The target is an archaeal DUF4325 domain-containing protein.

Target sequence: MSTSDKIIMISERVSKDLALRGIVDVLFDYIESLKESEVVIDFSEVTSITRSFAHQYSLRKKSSKKNISEVNMPVNIRKMFDIVENKYKKTKLIEIGSVKPIVV

Starting nanobody, numbered sequentially like the target: QLQLVETGGGLVKPGGSLRLSCVVSGFSVTSASMAWVRQAPGKELEWVSDINVGSGRIYYADSVKGRFTISTDNAKNTLYLQMSSLKPEDTAVYYCARIVFIDNRLESYWGQGTQVTVSS

Predicted starting complex, target first:
């Protein structure tokens, strides 16, 4: 991680409990305005996250112009992100598999 | 000195309409994301709608889509929430909020709220 990277300690800069999905849009509007092209979100000390927050975070990350990475993600937080992304992949595979098998 | 003052709440019958206003001083409504957040009795805060004038982005919660409209009057430095087809479940205190991320930190400023009661 270079000294030019932008690091956001989300527990300190937002909250330890990531609940309100509208905060994601505020956070990502800020991220998109940064001069830095690489942004690191540090999840140290985050205690909880809602499904709606995680889902919106994933959507905004996919559409971001920045190279965004996450570090120090607690296990329960990682599990929620896995659920949000795996549920989407499972749904797509089920729909496609009912027509013809697809390997993802 | 930053101030946000909500007005326009009141008692309205189901199916009725209200327009909430939030007059802002100390900053411009165009300089940050502005939001309406509500809290029904005994419930957690619910994010209703937000607008970022700079980006043109507007968001509505699924529970209010098609019924509520967020807007600004930049000359009057005022945020609005036009509410129509009101339902009893819209009963809440409605807060105007300025939410920004400055210097790697989320900052939020809230008004005192205005009560909306939807009841026959």
């Amino acid at each position: 991680m270079s000294t030019s990277d932008k690091i956001i300690m989300i527990s300190e800069r937002v909250s330890k409990d990531l609940a309100l999905r509208g905060i994601v849009d505020v956070l990502f509007d800020y991220i998109e305005s940064l001069k830095e092209s690489e942004v690191v979100i540090d999840f140290s000390e985050v205690t909880s996250i809602t499904r709606s927050f995680a889902h919106q975070y994933s959507l905004r990350k996919k559409s971001s112009k920045k190279n965004i990475s996450e570090v120090n993600m607690p296990v329960n937080i990682r599990k929620m992100f896995d659920i949000v992304e795996n549920k989407y992949k499972k749904t797509k595979l089920i729909e496609i598999g009912s027509v013809k098998p697809i390997v993802v | 000195q930053l101030q946000l003052v909500e007005t326009g709440g009141g008692l309205v019958k189901p199916g009725g309409s209200l327009r909430l206003s939030c007059v802002v001083s100390g900053f411009s409504v165009t300089s940050a994301s502005m939001a309406w957040v509500r809290q029904a009795p005994g419930k957690e805060l619910e994010w209703v709608s937000d607008i970022n004038v700079g980006s043109g982005r507007i968001y509505y919660a699924d529970s209010v889509k098609g019924r509520f409209t967020i807007s600004t009057d930049n000359a009057k430095n005022t945020l609005y929430l036009q509410m129509s087809s009101l339902k009893p479940e819209d009963t809440a205190v409605y807060y105007c909020a300025r939410i920004v991320f400055i210097d790697n930190r989320l900052e939020s400023y809230w008004g005192q709220g205005t009560q909306v009661t939807v009841s026959s």

All structures and binding outcomes here are computer predictions, not measurements.

D50Q, in the nanobody's CDR2, is predicted to bind far worse than the starting design. D50 sits near the like-charged target D25, so a neutral amide might seem helpful, but the variant has no reliable pose. The contacts don't explain why the aspartate is preferred.

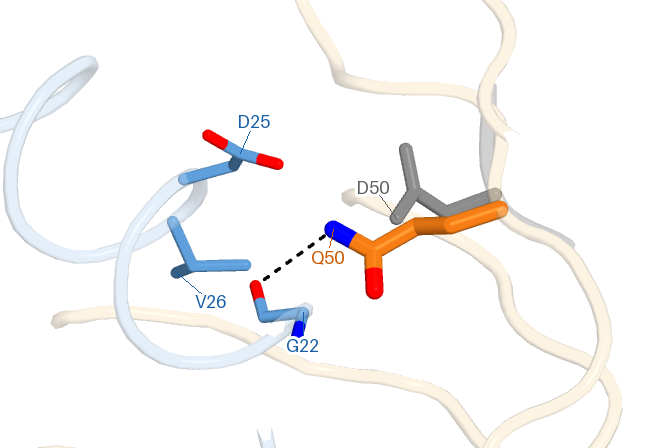
D50Q near target G22, D25 and V26, with the old side chain gray, the new one orange and target residues blue. These views use one predicted model apiece and draw its polar contacts as dashes; the discussion ignores those that don't recur across predictions.

L106E, in CDR3, is predicted to impair binding severely. The leucine rests against target V14 and I23 while its backbone hydrogen-bonds to that of target R13. The glutamate variant cannot be placed with confidence, probably because a charge is costly to bury against those hydrophobic side chains.

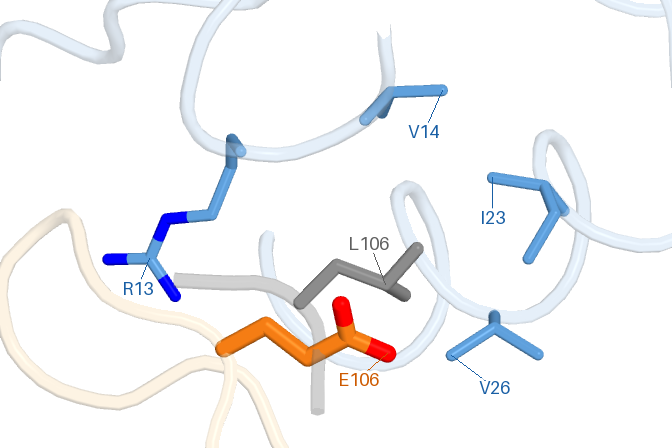
L106E with target R13, V14, I23 and V26.

With Y59D+N104I+L106D, the modelled interface deteriorates sharply. In the starting design, binder Y59 lies against target R21, and binder N104 hydrogen-bonds with target I7, R13 and Y30. The variant replaces both, puts an acid at 106 and yields no dependable pose. That acid is a reasonable suspect, but its effect isn't isolated.

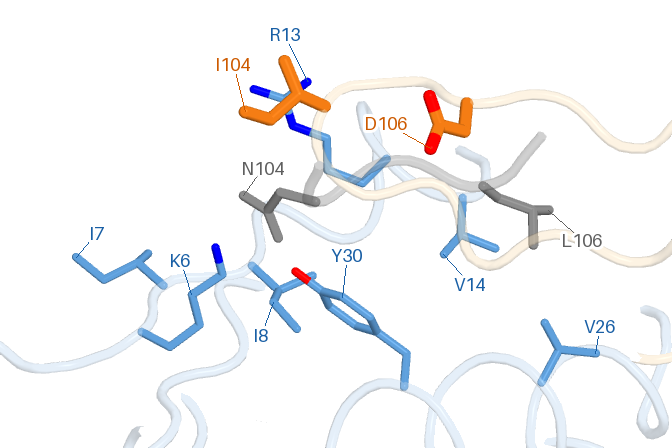
L106D and N104I laid onto the earlier pose, with target K6, I7, I8, R13, V14, V26 and Y30.

S33T, in CDR1, is predicted to improve binding and becomes the current lead. Serine only grazes target V26 and D29, whereas threonine packs against V26. Its extra methyl group likely supplies hydrophobic contact that serine is too small to make.

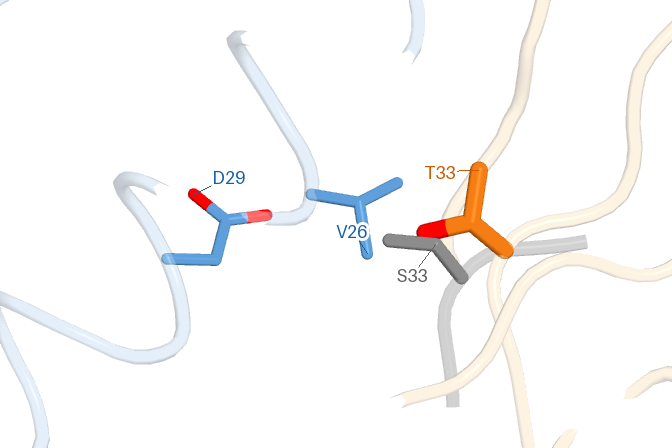
S33T beside target V26 and D29.

A32G leaves predicted binding about the same and is not kept. Neither residue makes a lasting contact with the target from this CDR1 position, which fits the neutral result.

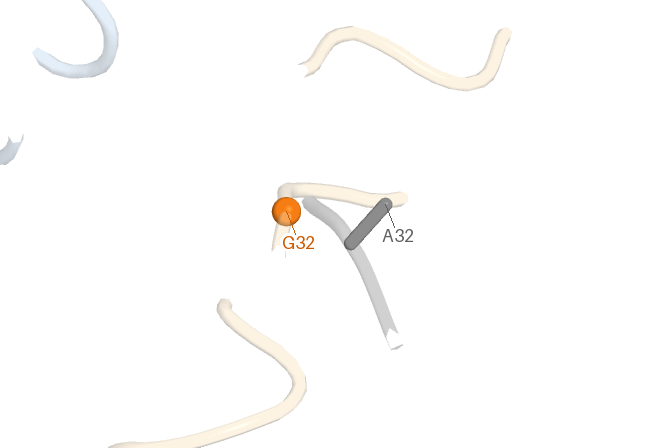
A32G, with no target residue close enough to show.

S55E+R57S+N104S is a much poorer predicted binder than the current lead. It removes the CDR2 arginine that forms a salt bridge with target D29 and shortens residue 104, which hydrogen-bonds to target Y30. No trustworthy pose emerges. Losing a positive charge and adding a negative one near an acidic surface may be responsible, though the three effects can't be separated.

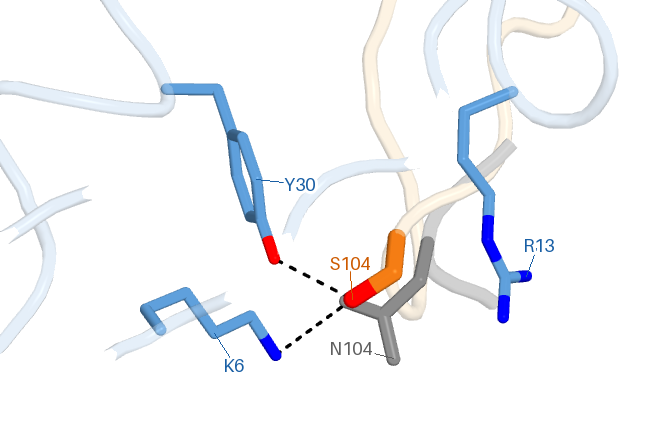
N104S with target K6, R13 and Y30.

I99F, in CDR3, is predicted to bind far better and joins S33T in the current lead. Both side chains touch the same target residues, I23 and V26. The broader phenyl ring presumably covers this hydrophobic face of the helix more fully.

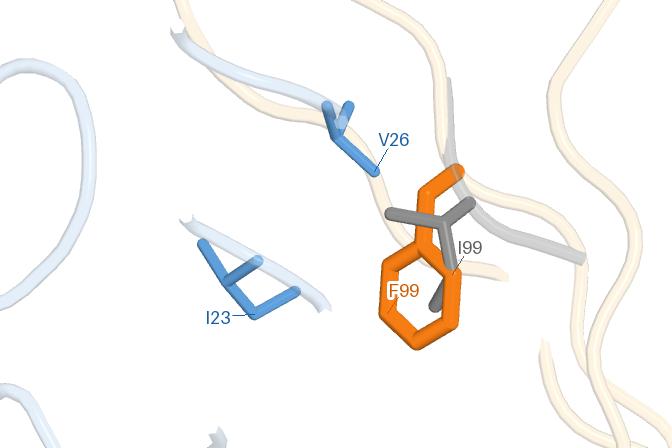
I99F against target I23 and V26.

A32G+I102D+N104G makes little difference to predicted binding, so the current lead stands. Binder positions 32 and 102 have no persistent target contact before or after. Glycine at 104 gives up the hydrogen bond to target Y30, while binder N52 gains one to target D29. These changes may offset each other, or both may matter little.

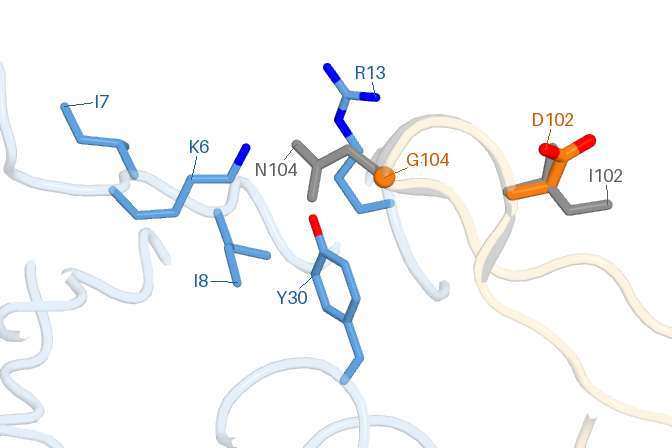
N104G and I102D with target K6, I7, I8, R13 and Y30.

R57K is predicted to impair binding. Arginine lies along target D25 and forms a salt bridge with D29, while lysine keeps the charge but holds no steady contact. A new contact between framework W110 and target L20 evidently doesn't compensate. Arginine's longer reach and flat guanidinium group seem to matter beyond charge alone.

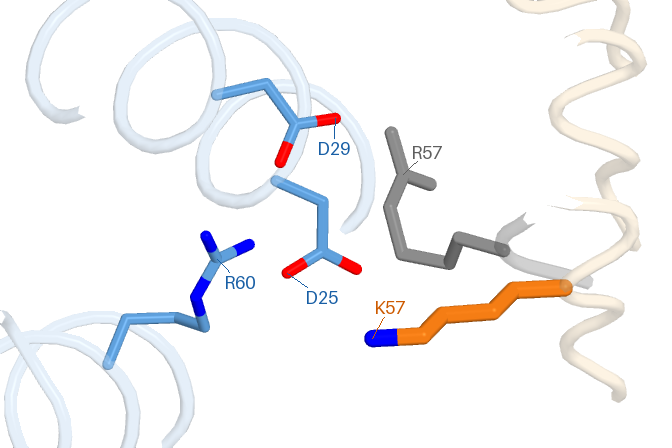
R57K near target D25, D29 and R60.

F99Y is a poorer predicted binder. The ring still meets target I23 and V26, but framework L45 loses its contact with target L20. The added hydroxyl may be poorly accommodated on this nonpolar surface and nudge the binder out of its best fit.

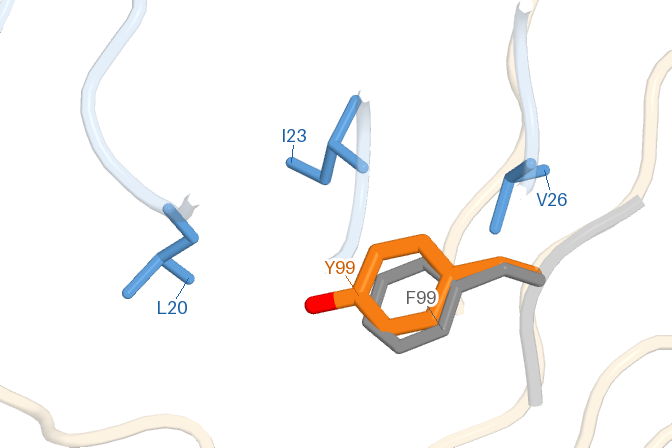
F99Y with target L20, I23 and V26.

L106A makes the modelled interface deteriorate markedly. Alanine retains the backbone hydrogen bond with target R13 and still touches V14 and I23. Binder N104 gains contact with R13, but framework L45 and W47 lose theirs with target L20 and I23, respectively. A methyl group probably fills too little of the space that leucine occupies, even with the same neighbors.

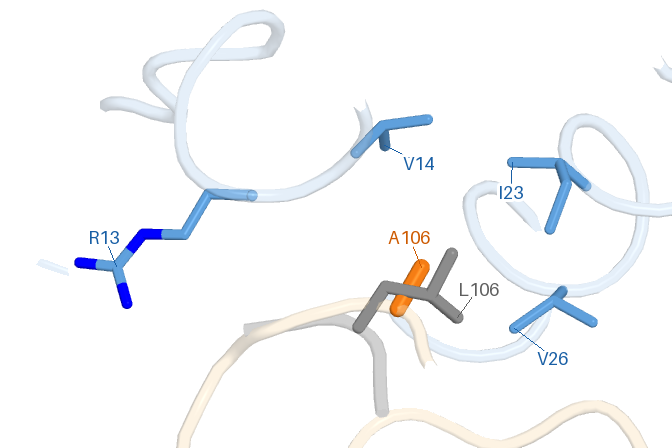
L106A with target R13, V14, I23 and V26.

S55V, in CDR2, is predicted to bind better and is carried forward. Serine just brushes target D29, whereas valine packs against it. Valine cannot pair with the charge, so the likely benefit is a closer fit against the aspartate.

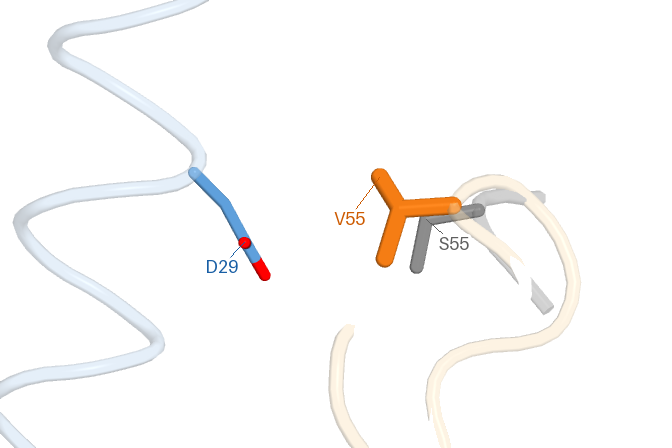
S55V beside target D29.

V29I+A32G+N104G is a better predicted binder and becomes the current lead. Binder positions 29 and 32 make no stable target contact in either form. G104 loses asparagine's hydrogen bond to target Y30 and most of its packing on R13 and Y30, while the backbone of binder D103 gains a hydrogen bond to R13. Glycine may let the loop adjust, but A32G and N104G also appear in an earlier neutral variant, so no single substitution can take the credit.

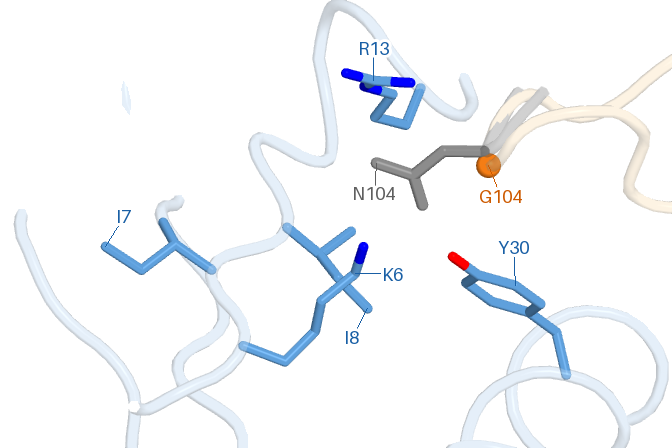
N104G with target K6, I7, I8, R13 and Y30.

R57L+Y59Q+F99K is predicted to bind far worse. It removes arginine's salt bridges to target D25 and D29, replaces the ring lying on target R21, and puts a charge where phenylalanine covers target I23 and V26. Any of these could contribute to the lack of a convincing pose.

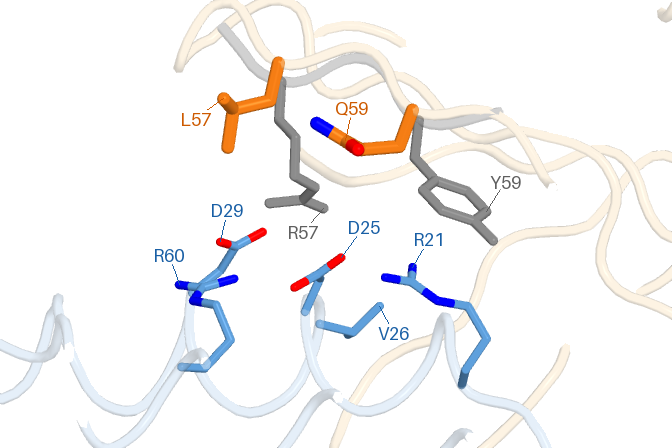
R57L and Y59Q laid onto the earlier pose, with target R21, D25, V26, D29 and R60.

L106W is predicted to impair binding greatly. Tryptophan keeps contact with target I23 but loses V14 and the backbone hydrogen bond with R13. The pose shifts, and binder D103 and R105 lose their hydrogen bonds to target R13 and E12. New contacts, including a salt bridge from binder E107 to R13, don't make up for this. The indole appears too bulky for the site.

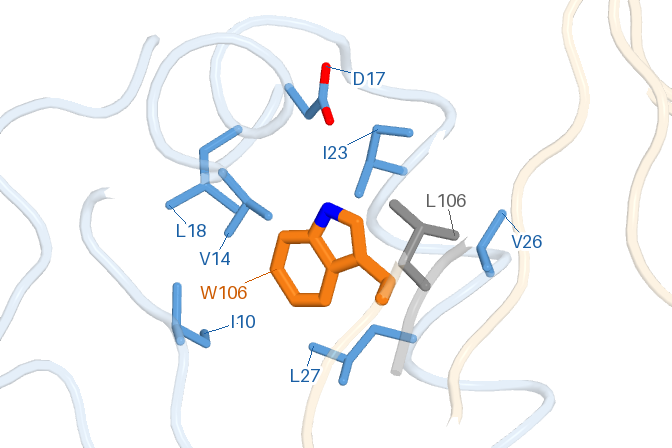
L106W with target I10, V14, D17, L18, I23, V26 and L27.

With D103N, predicted binding is essentially unchanged, and the current lead keeps its aspartate. Both residues hydrogen-bond to target R13 through their backbone, which probably explains why the side chain can change.

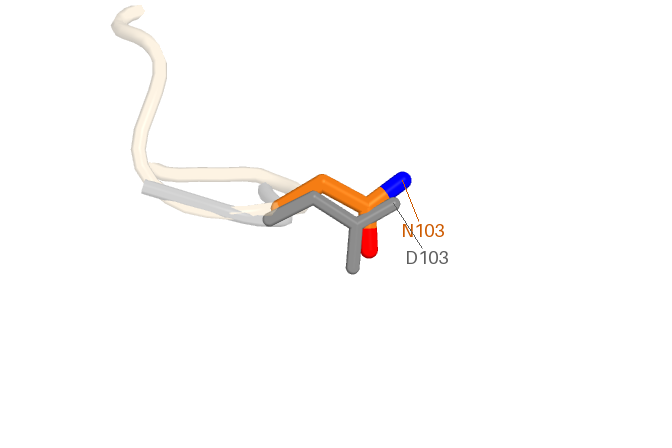
D103N, with no target residue near enough to be drawn.

T33D+V100I+D103E is a far poorer predicted binder. Binder residue 100 still only skims target V26, and 103 keeps its backbone hydrogen bond. D33 still touches V26 but brings a negative charge close to target D29. That repulsion is a plausible cause, although T33D isn't tested alone.

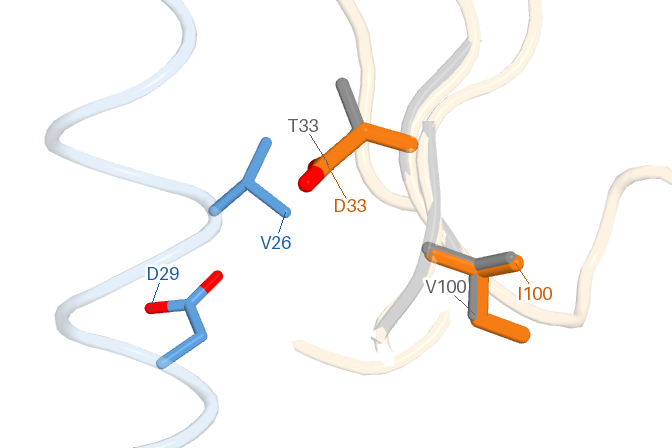
T33D and V100I near target V26 and D29, with the old binder laid onto the new pose.

T33A+F99W+F101W is predicted to bind worse. Alanine largely gives up threonine's contact with target V26. W99 extends to target L20 and G22, and W101 trades target V14 for R13 while staying on V26, L27 and Y30. CDR2 gains some contacts with target D25 and D29, but binder W47 loses target L20 and I23, and binder Y59 loses R21. The larger rings may crowd out their neighbors, though the smaller residue at 33 could also be responsible.

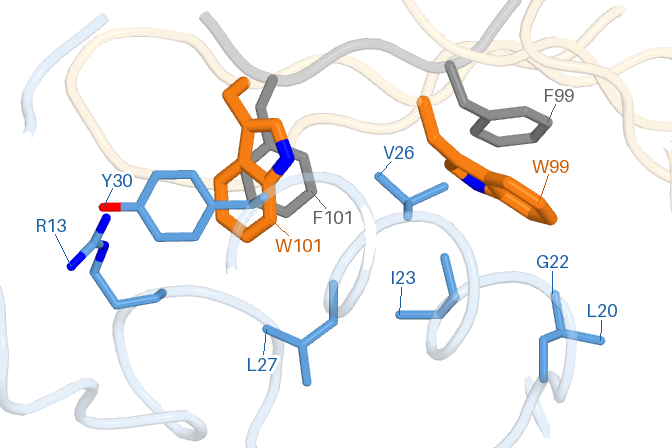
F101W and F99W with target R13, L20, G22, I23, V26, L27 and Y30.

The best design overall carries V29I+A32G+S33T+S55V+I99F+N104G. It has a confidently modelled interface and is predicted to bind far better than the start.

Its sequence: QLQLVETGGGLVKPGGSLRLSCVVSGFSITSGTMAWVRQAPGKELEWVSDINVGVGRIYYADSVKGRFTISTDNAKNTLYLQMSSLKPEDTAVYYCARFVFIDGRLESYWGQGTQVTVSS

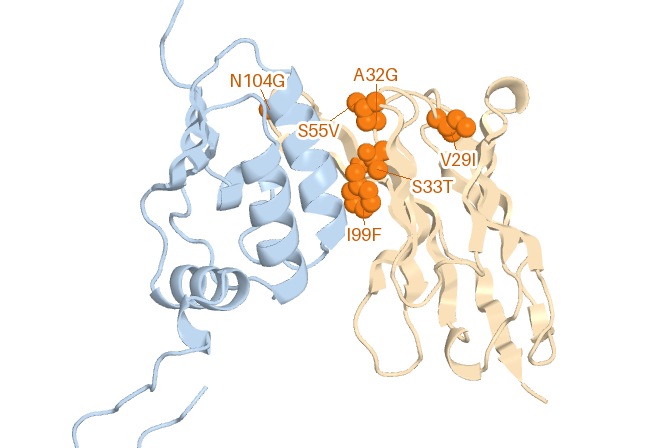
The final complex, with the target pale blue, the binder pale orange and side chains that differ from the start as orange spheres.

Against this target, the predictions favor well-fitted nonpolar side chains over target V14, I23 and V26. On the binder, that means phenylalanine at 99, leucine at 106 and threonine's methyl at 33. Binder F101 extends the patch to target L27 and Y30, while L45, W47 and Y59 together cover the target's L20 to I23 stretch, though none of these four is varied alone.

Beside the acidic target pair D25 and D29, they favor arginine at binder position 57 and, less intuitively, aspartate at 50, with N52 supplying a hydrogen bond. Valine at 55 is preferred to serine, although its contact with D29 is not a steady feature of the final model. CDR3 holds target R13 through backbone hydrogen bonds from 103 and 106, and positions 103 and 104 tolerate some change.

The predictions argue against a charged, much smaller or much larger residue at 106, a hydroxyl on the ring at 99, and lysine in place of R57. New acids near target D29 and tryptophans at 99 and 101 also look unfavorable, but that evidence comes only from combined substitutions.